The target is an IS30 family transposase from Alphaproteobacteria.

Target sequence: MPKQQRITNKERLKIQALIAEGESDASIARKLGRHRSTVTKIRLSKQKRSVTTGGQNVRGRVSDEEHAAFKAKTEALGITMSDGVRRLVRHSLGVLDLQSEEIEALAGLRKELNAIGVNLNQLVTLAQSGRLSWNARDGKLVQQLDVKVDEAVNQLVAFVSASRQRAFVEAAFPIGGAMNE

Starting minibinder sequence: RRRRRRRFRKKLERIATKIIDMFTFLLEFVDEDGDGGGDDKEELKELAEIKAKYFEKLAKIISR

Computed backbone of the complex, before any changes:
């Protein structure tokens, strides 16, 4: 039966109602017999829509050359032109602190690297004492290590993304020097 | 049971490869950014030390 791979509209509405009642993704997943990640995707899509759909439009004309250059830069970053404009506006108003975002992403990466070190130490201790027997406990330690490495990679991606976004904004709005290109 | 042991060893080797690739990319990214002050050099040194410790630990686990 394909129910486990595709969510019905009735199920989606029920998940949204349970989210509104404050239930956790794990609890909702158990109630519907669905994977937790399916519930999380619905929660994030609703939250994203709520955050990004409000507000006012800001319009202005730019030259064809400016438009093409800005489009190329946003494409290189993997963001839309609209998102690029919003980031520049928020940065100019001081509500988007790109340096702090980069520092926080690096701190997150360091935290995950430390967690990897802890799991590695546990395995080393077992290997050196001759107690690494590949039983269920050892398998769980390896799985935990795999999860922590994946989290570190996610933090690395976040750090690289934050660093590239900072470079984009600073290149787009340099202090006093941009006109002599 | 023996297949379980072999499976875990192969998984550890894949994890080790992921760690090496992650550090290789990170160290190259930090170094190639090239705009840093003295903090970049200290960051590279710290990251390289963590990488070396991870490699030492992985070798102890795999080599027995």
């Amino acid at each position: 039966m394909p129910k486990q791979q595709r969510i019905t509209n009735k199920e989606r509405l029920k998940i949204q109602a349970l989210i509104a009642e404050g239930e956790s993704d794990a609890s909702i997943a158990r109630k519907l017999g669905r994977h937790r990640s399916t519930v999380t995707k619905i929660r994030l899509s609703k939250q994203k829509r709520s955050v990004t759909t409000g507000g006012q439009n800001v319009r202005g004309r730019v030259s064809d050359e400016e438009h093409a250059a800005f489009k190329a830069k946003t494409e290189a970053l993997g963001i839309t032109m609209s998102d690029g404009v919003r980031r520049l506006v928020r940065h100019s108003l001081g509500v988007l602190d790109l340096q702090s975002e980069e520092i926080e992403a690096l701190a997150g990466l360091r935290k995950e690297l430390n967690a990897i070190g802890v799991n590695l130490n546990q395995l080393v201790t077992l290997a050196q004492s001759g107690r690494l027997s590949w039983n269920a406990r050892d398998g769980k330690l390896v799985q935990q290590l795999d999860v922590k490495v994946d989290e570190a990679v996610n933090q690395l991606v976040a750090f690289v993304s934050a660093s590239r976004q900072r470079a984009f904004v600073e290149a787009a709005f340099p202090i006093g020097g941009a006109m002599n290109e | 049971r023996r297949r379980r042991r072999r499976r875990f060893r192969k998984k550890l080797e894949r994890i080790a490869t992921k760690i090496i690739d992650m550090f290789t990319f990170l160290l190259e990214f930090v170094d190639e950014d090239g705009d840093g002050g003295g903090d970049d050099k200290e960051e590279l040194k710290e990251l390289a030390e963590i990488k070396a410790k991870y490699f030492e630990k992985l070798a102890k686990i795999i080599s027995r």

All structures and effects on binding described here are computed predictions, not laboratory measurements.

## Design 1

With Phe25Arg, Glu43Leu and Tyr54Asn, the binder ranks far worse than the starting design, which remains the baseline. In that baseline, Phe25 lies against target Leu156 and Val160, and Glu43 forms a salt bridge with target Arg110. Binder Tyr54 covers target Leu113, Ile116, Gly117 and Leu120 and hydrogen-bonds to the Leu113 backbone. The variant cannot be placed reliably, plausibly because polar side chains replace two aromatic rings on a hydrophobic surface.

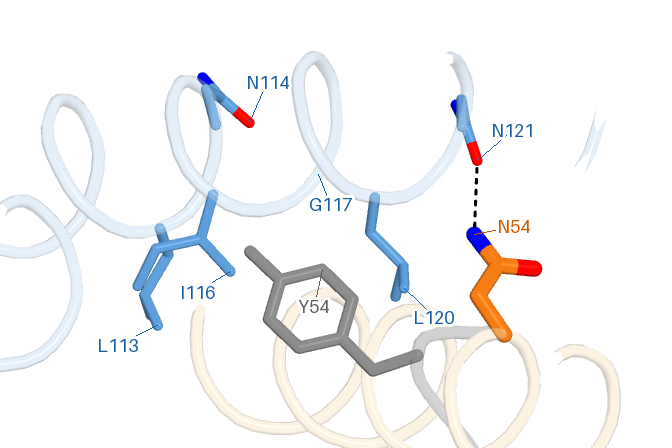
Tyr54Asn, with the old side chain in gray, the new in orange, and target residues including Leu113, Ile116 and Leu120 in blue. Each close-up shows one of several predicted models, with close polar atoms joined by dashes; the text goes by what most predictions agree on, which may be fewer bonds.

## Design 2

Leu26Val and Leu47Thr together are expected to hurt binding greatly. Binder Leu26 nestles among target Leu109, Leu156 and Phe159, while Leu47 only grazes target Leu113. No dependable complex emerges for the variant. Both replacements are smaller and branched at the beta carbon, which could shorten their reach and destabilize the binder's helices.

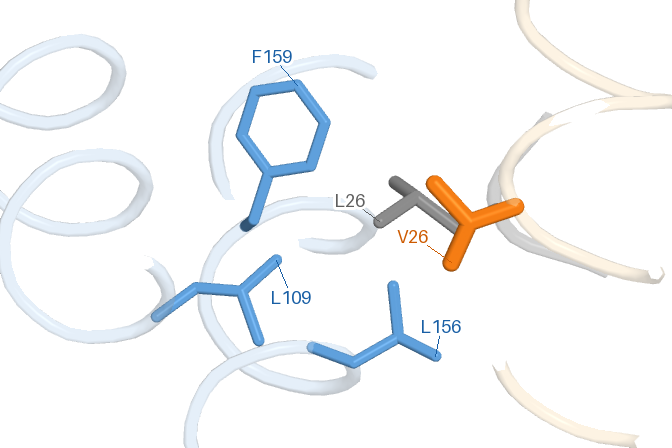
Leu26Val overlaid on the baseline pose, beside target Leu109, Leu156 and Phe159.

## Design 3

The combination of Phe8Ser, Phe29Glu and Tyr54Asn ranks far lower than the baseline. Besides the Tyr54 ring, the binder loses Phe8, which meets target Trp134 and Gly139, and Phe29, which meets target Phe159, Val160 and Ser163. The new contacts are uncertain. Lost aromatic packing is a likely cause, although no single substitution can be blamed.

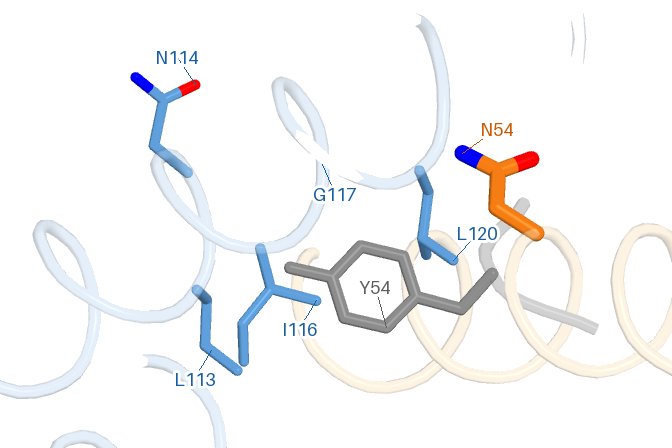
Tyr54Asn superimposed on the baseline pose, near target Leu113, Ile116 and Leu120.

## Design 4

Arg5Phe, Lys18Ala and Phe29Tyr yield a design that ranks much worse. In the baseline, Arg5 rests on target Trp134, and Lys18 forms salt bridges with target Asp146 and Asp150. Alanine cannot pair with these charges, and Tyr29 would bring a hydroxyl near target Phe159 and Val160. Either could matter, but the variant's placement is too uncertain to tell.

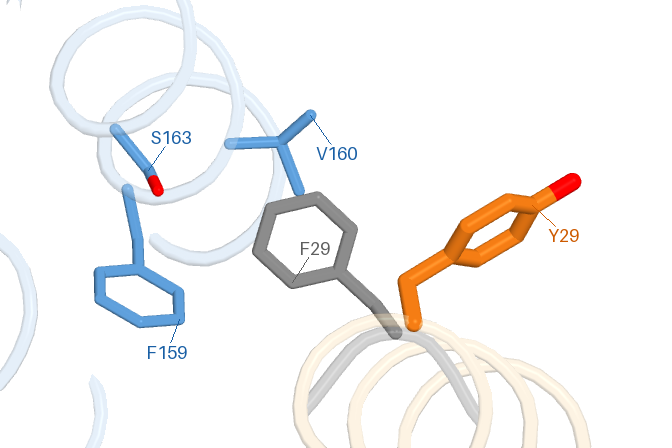
Phe29Tyr laid onto the baseline pose, with target Phe159, Val160 and Ser163.

## Design 5

Pairing Ile19Thr with Glu46Trp is expected to hurt substantially. Binder Ile19 contacts target Val149, and binder Glu46 pairs with the positive charge of target Arg110. The variant has no trustworthy pose. Threonine presumably suits the nonpolar contact less well, while tryptophan adds bulk and cannot form the salt bridge.

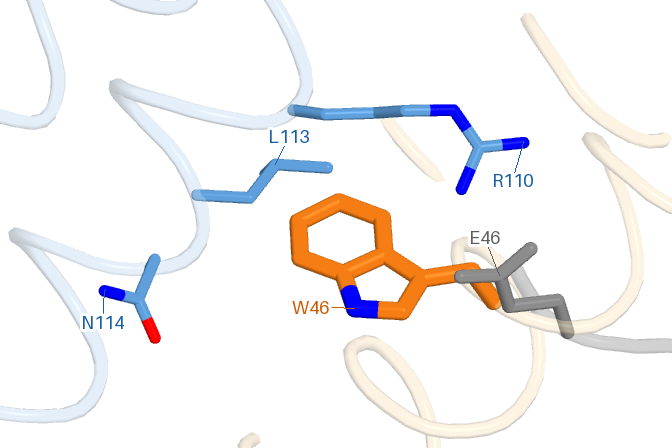
Glu46Trp overlaid on the baseline pose, beside target Arg110, Leu113 and Asn114.

## Design 6

The design carrying Ile15Leu and Ile61Gly ranks far lower. Baseline Ile15 sits against target Leu145 and Asp146, and Ile61 against target Leu123 and Val124. The new interface is unresolved. Glycine removes a side chain and tends to loosen helices, making it the likelier cause, though leucine's different shape may also contribute.

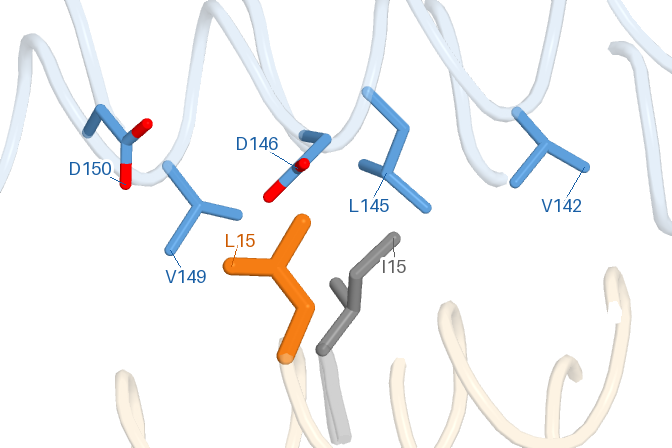
Ile15Leu superimposed on the baseline pose, among target Val142, Leu145, Asp146 and Val149.

## Design 7

Together, Arg5Ser, Lys11Thr and Ile61Asn rank much worse than the baseline. Binder Lys11 originally lies along target Val142 and hydrogen-bonds to target Gln143. Threonine may be too short to do so, serine offers target Trp134 less surface, and asparagine seems a poor partner for target Leu123 and Val124. No reliable pose is available to check these inferences.

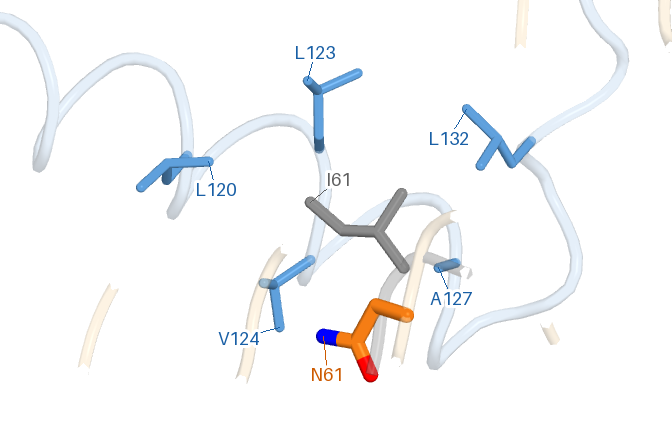
Ile61Asn laid onto the baseline pose, near target Leu123, Val124 and Ala127.

## Design 8

With Phe8Ser, Glu43Leu and Lys57Asp, the design ranks better and becomes the baseline, carrying all three substitutions forward. Binder Ser8 still touches target Trp134 but not Gly139. Binder Leu43 keeps the contact with target Leu106 and gives up the salt bridge to Arg110. Binder Asp57 retains target Val124 but loses Leu120 and the hydrogen bond to Asn121.

These losses do not explain the gain, although leucine may suit target Leu106 better than glutamate does. Phe8Ser and Glu43Leu also occur in designs 3 and 1, respectively, suggesting that those declines owe more to the accompanying substitutions, including the shared Tyr54Asn.

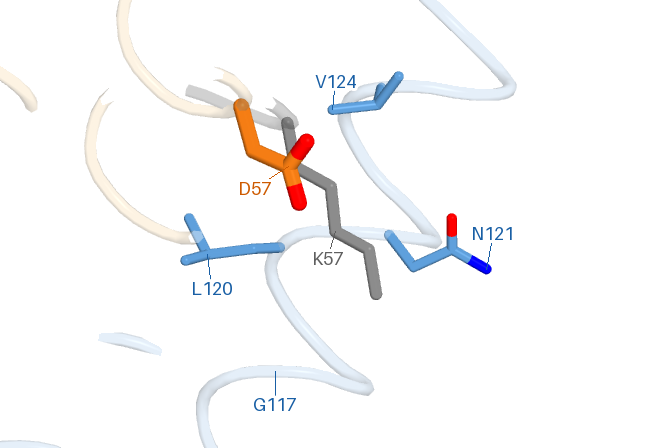
Lys57Asp beside target Gly117, Leu120, Asn121 and Val124.

## Design 9

Adding Arg4Leu, Phe29Met and Ile61Tyr to the new baseline is expected to hurt greatly. Binder Arg4 leans on target Trp134, while Phe29 and Ile61 cover the patches around target Phe159 and Val124. The variant cannot be positioned with confidence. All three replacements offer nonpolar surface, so shape may matter as well as hydrophobicity: methionine lacks a flat ring, and tyrosine is bulkier than isoleucine.

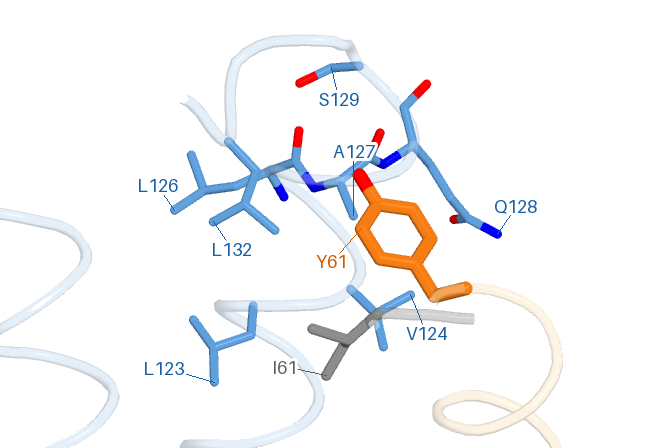
Ile61Tyr overlaid on the baseline pose, with target Leu123, Val124, Ala127 and Leu132.

## Design 10

Glu46Ala with Lys60Leu ranks far worse. Binder Lys60 only brushes target Val124, Ala127 and Gln128, whereas Glu46 supplies the remaining salt bridge to target Arg110. The variant's contacts are uncertain, but losing that charge pair is a plausible cause, consistent with design 5.

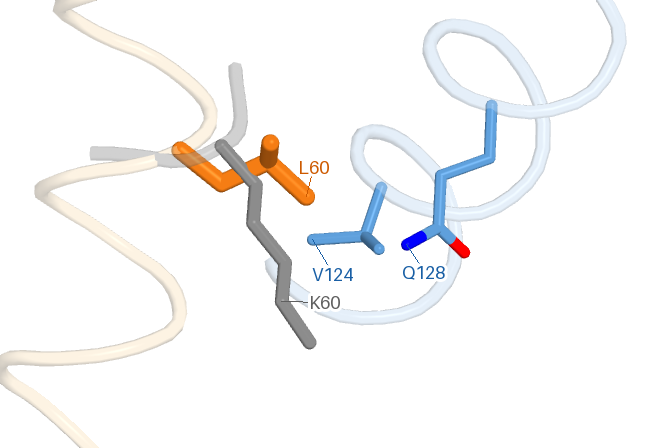
Lys60Leu superimposed on the baseline pose, near target Val124 and Gln128.

## Design 11

Lys11Arg, Leu58Ala and Ile61Asp produce a design that ranks much lower. In the baseline, Lys11 hydrogen-bonds to target Gln143, while Leu58 and Ile61 together cover target Leu120, Leu123 and Val124. No dependable complex is predicted. Shrinking one hydrophobic side chain and charging its neighbor probably leaves that patch poorly matched.

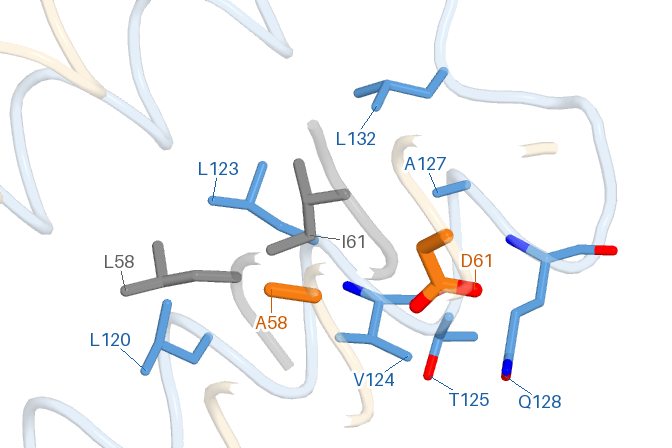
Ile61Asp and Leu58Ala laid onto the baseline pose, beside target Leu120, Leu123 and Val124.

## Design 12

The pair Arg4Pro and Glu46Asp ranks far lower than the baseline. Binder Pro4 still meets target Trp134, and Asp46 keeps the salt bridge to target Arg110 while also packing against it. Binder Lys11 gains contact with target Asp146, and Tyr54 gains a hydrogen bond to the backbone of target Gly117. The contacts do not account for the decline. Both new residues generally favor helices less than those they replace, which may contribute.

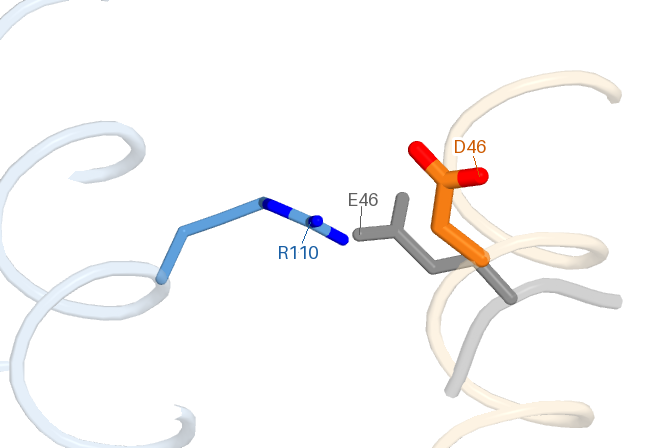
Glu46Asp beside target Arg110.

## Design 13

Arg5Met, Asp33Glu and Tyr54Ile are jointly expected to hurt substantially. Binder Met5 stays on target Trp134, while Glu33 makes no lasting contact where Asp33 grazed target Arg164. Binder Ile54 meets target Ile116, Gly117 and Leu120, and Asp57 now reaches that leucine too. However, both the packing and the backbone hydrogen bond at target Leu113 disappear, suggesting that hydrophobicity alone cannot replace tyrosine's reach and hydroxyl.

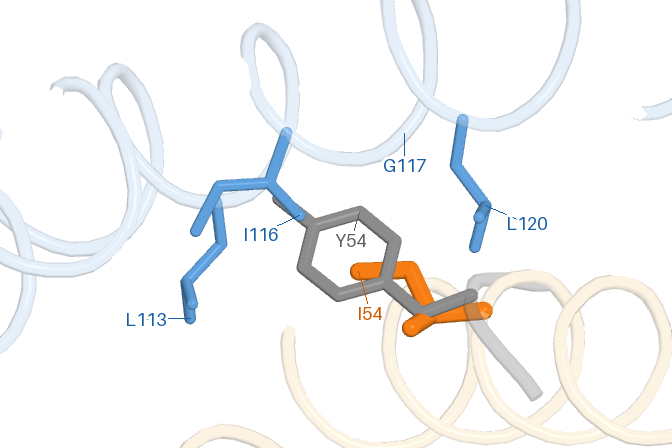
Tyr54Ile with the baseline binder laid onto the new pose, among target Leu113, Ile116, Gly117 and Leu120.

## Design 14

With Leu12Met, Val30Trp and Tyr54Lys, the binder ranks far worse. Baseline Leu12 only skims target Trp134, Val142 and Leu145, and Val30 skims target Phe159. The variant's placement is unreliable. Lysine probably cannot reproduce the tyrosine ring's fit against target Leu113, Ile116 and Leu120, and the bulky tryptophan may add crowding.

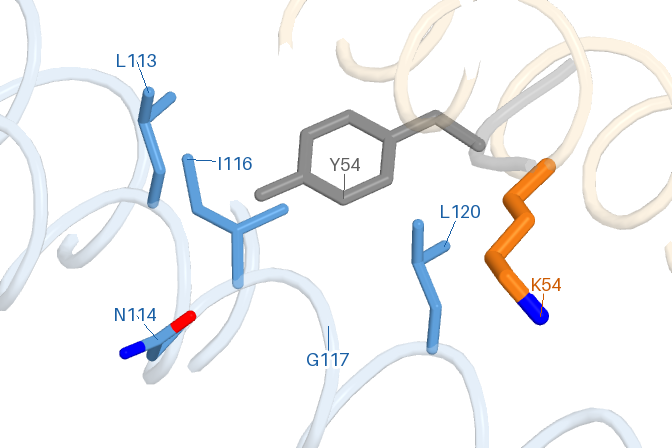
Tyr54Lys overlaid on the baseline pose, near target Leu113, Ile116 and Leu120.

## Design 15

The combination of Ile19Leu, Tyr54Asp and Arg64Gln ranks much lower. In the baseline, Ile19 touches target Val149 and the terminal Arg64 touches target Ala127. The new contacts cannot be trusted. Aspartate would put a short, charged group on the nonpolar surface that binder Tyr54 covers, again suggesting a role for the ring.

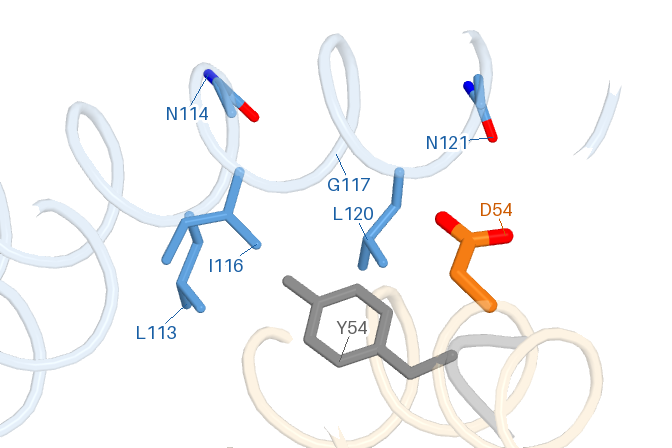
Tyr54Asp with target Leu113, Ile116, Gly117 and Leu120.

## Design 16

Arg5Lys with Arg9Lys ranks higher than the baseline, and both substitutions are kept. Binder Lys5 maintains the contact with target Trp134, and Lys9 joins it, whereas Arg9 had no persistent target contact. Binder Arg4 also gains target Asn135. Lysine preserves the positive charge, and its flexible chain may settle more readily against the indole ring, although the two substitutions' effects cannot be separated.

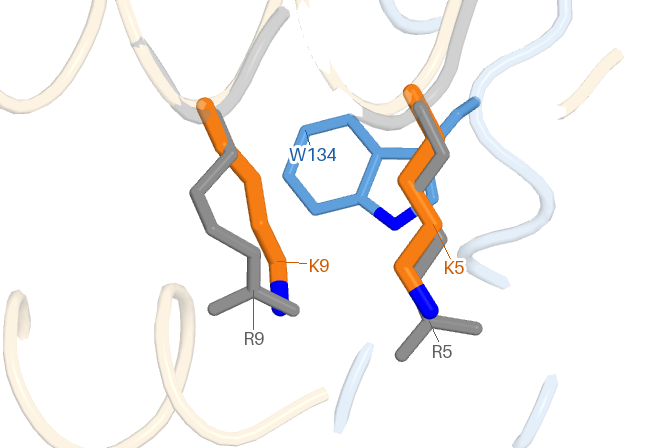
Arg5Lys and Arg9Lys beside target Trp134.

## What the predictions favor

Design 16 is the best overall. It carries Arg5Lys, Phe8Ser, Arg9Lys, Glu43Leu and Lys57Asp, ranks far better than the start, and has a confidently predicted interface.

Final sequence: RRRRKRRSKKKLERIATKIIDMFTFLLEFVDEDGDGGGDDKELLKELAEIKAKYFEDLAKIISR

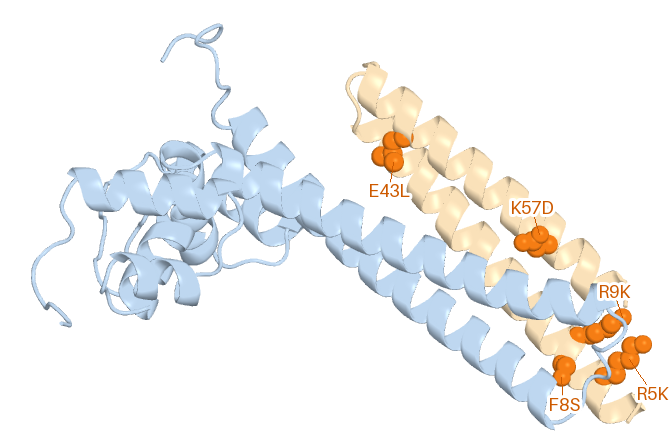
The final complex, with the target in pale blue, the binder in pale orange and side chains that differ from the start as orange spheres.

The predictions favor a broad hydrophobic face against the target's helices. On the binder's first helix, Ile15, Ile19 and Met22 follow the target from Leu145 to Val153, Phe23 meets target Leu113, and Phe25, Leu26 and Phe29 cover target Leu156, Phe159 and Val160. On the second, Leu43 meets target Leu106, while Leu58 and Ile61 cover target Leu120, Leu123 and Val124. Binder position 54 appears to need tyrosine, which combines ring packing with a hydrogen bond to the backbone of target Leu113.

Around this face, the favored binder pairs Lys18 with target Asp146 and Asp150, Glu46 with target Arg110, and Lys11 with target Gln143. Binder Arg4, Lys5 and Lys9 gather at the target's loop residue Trp134, and binder positions 8 and 57 accept serine and aspartate.

The predictions argue against shrinking the hydrophobic face or making it polar, replacing Tyr54, removing the charges at binder positions 18 and 46, and putting glycine or proline in the helices. Because every design changes several residues, each positional preference remains an inference.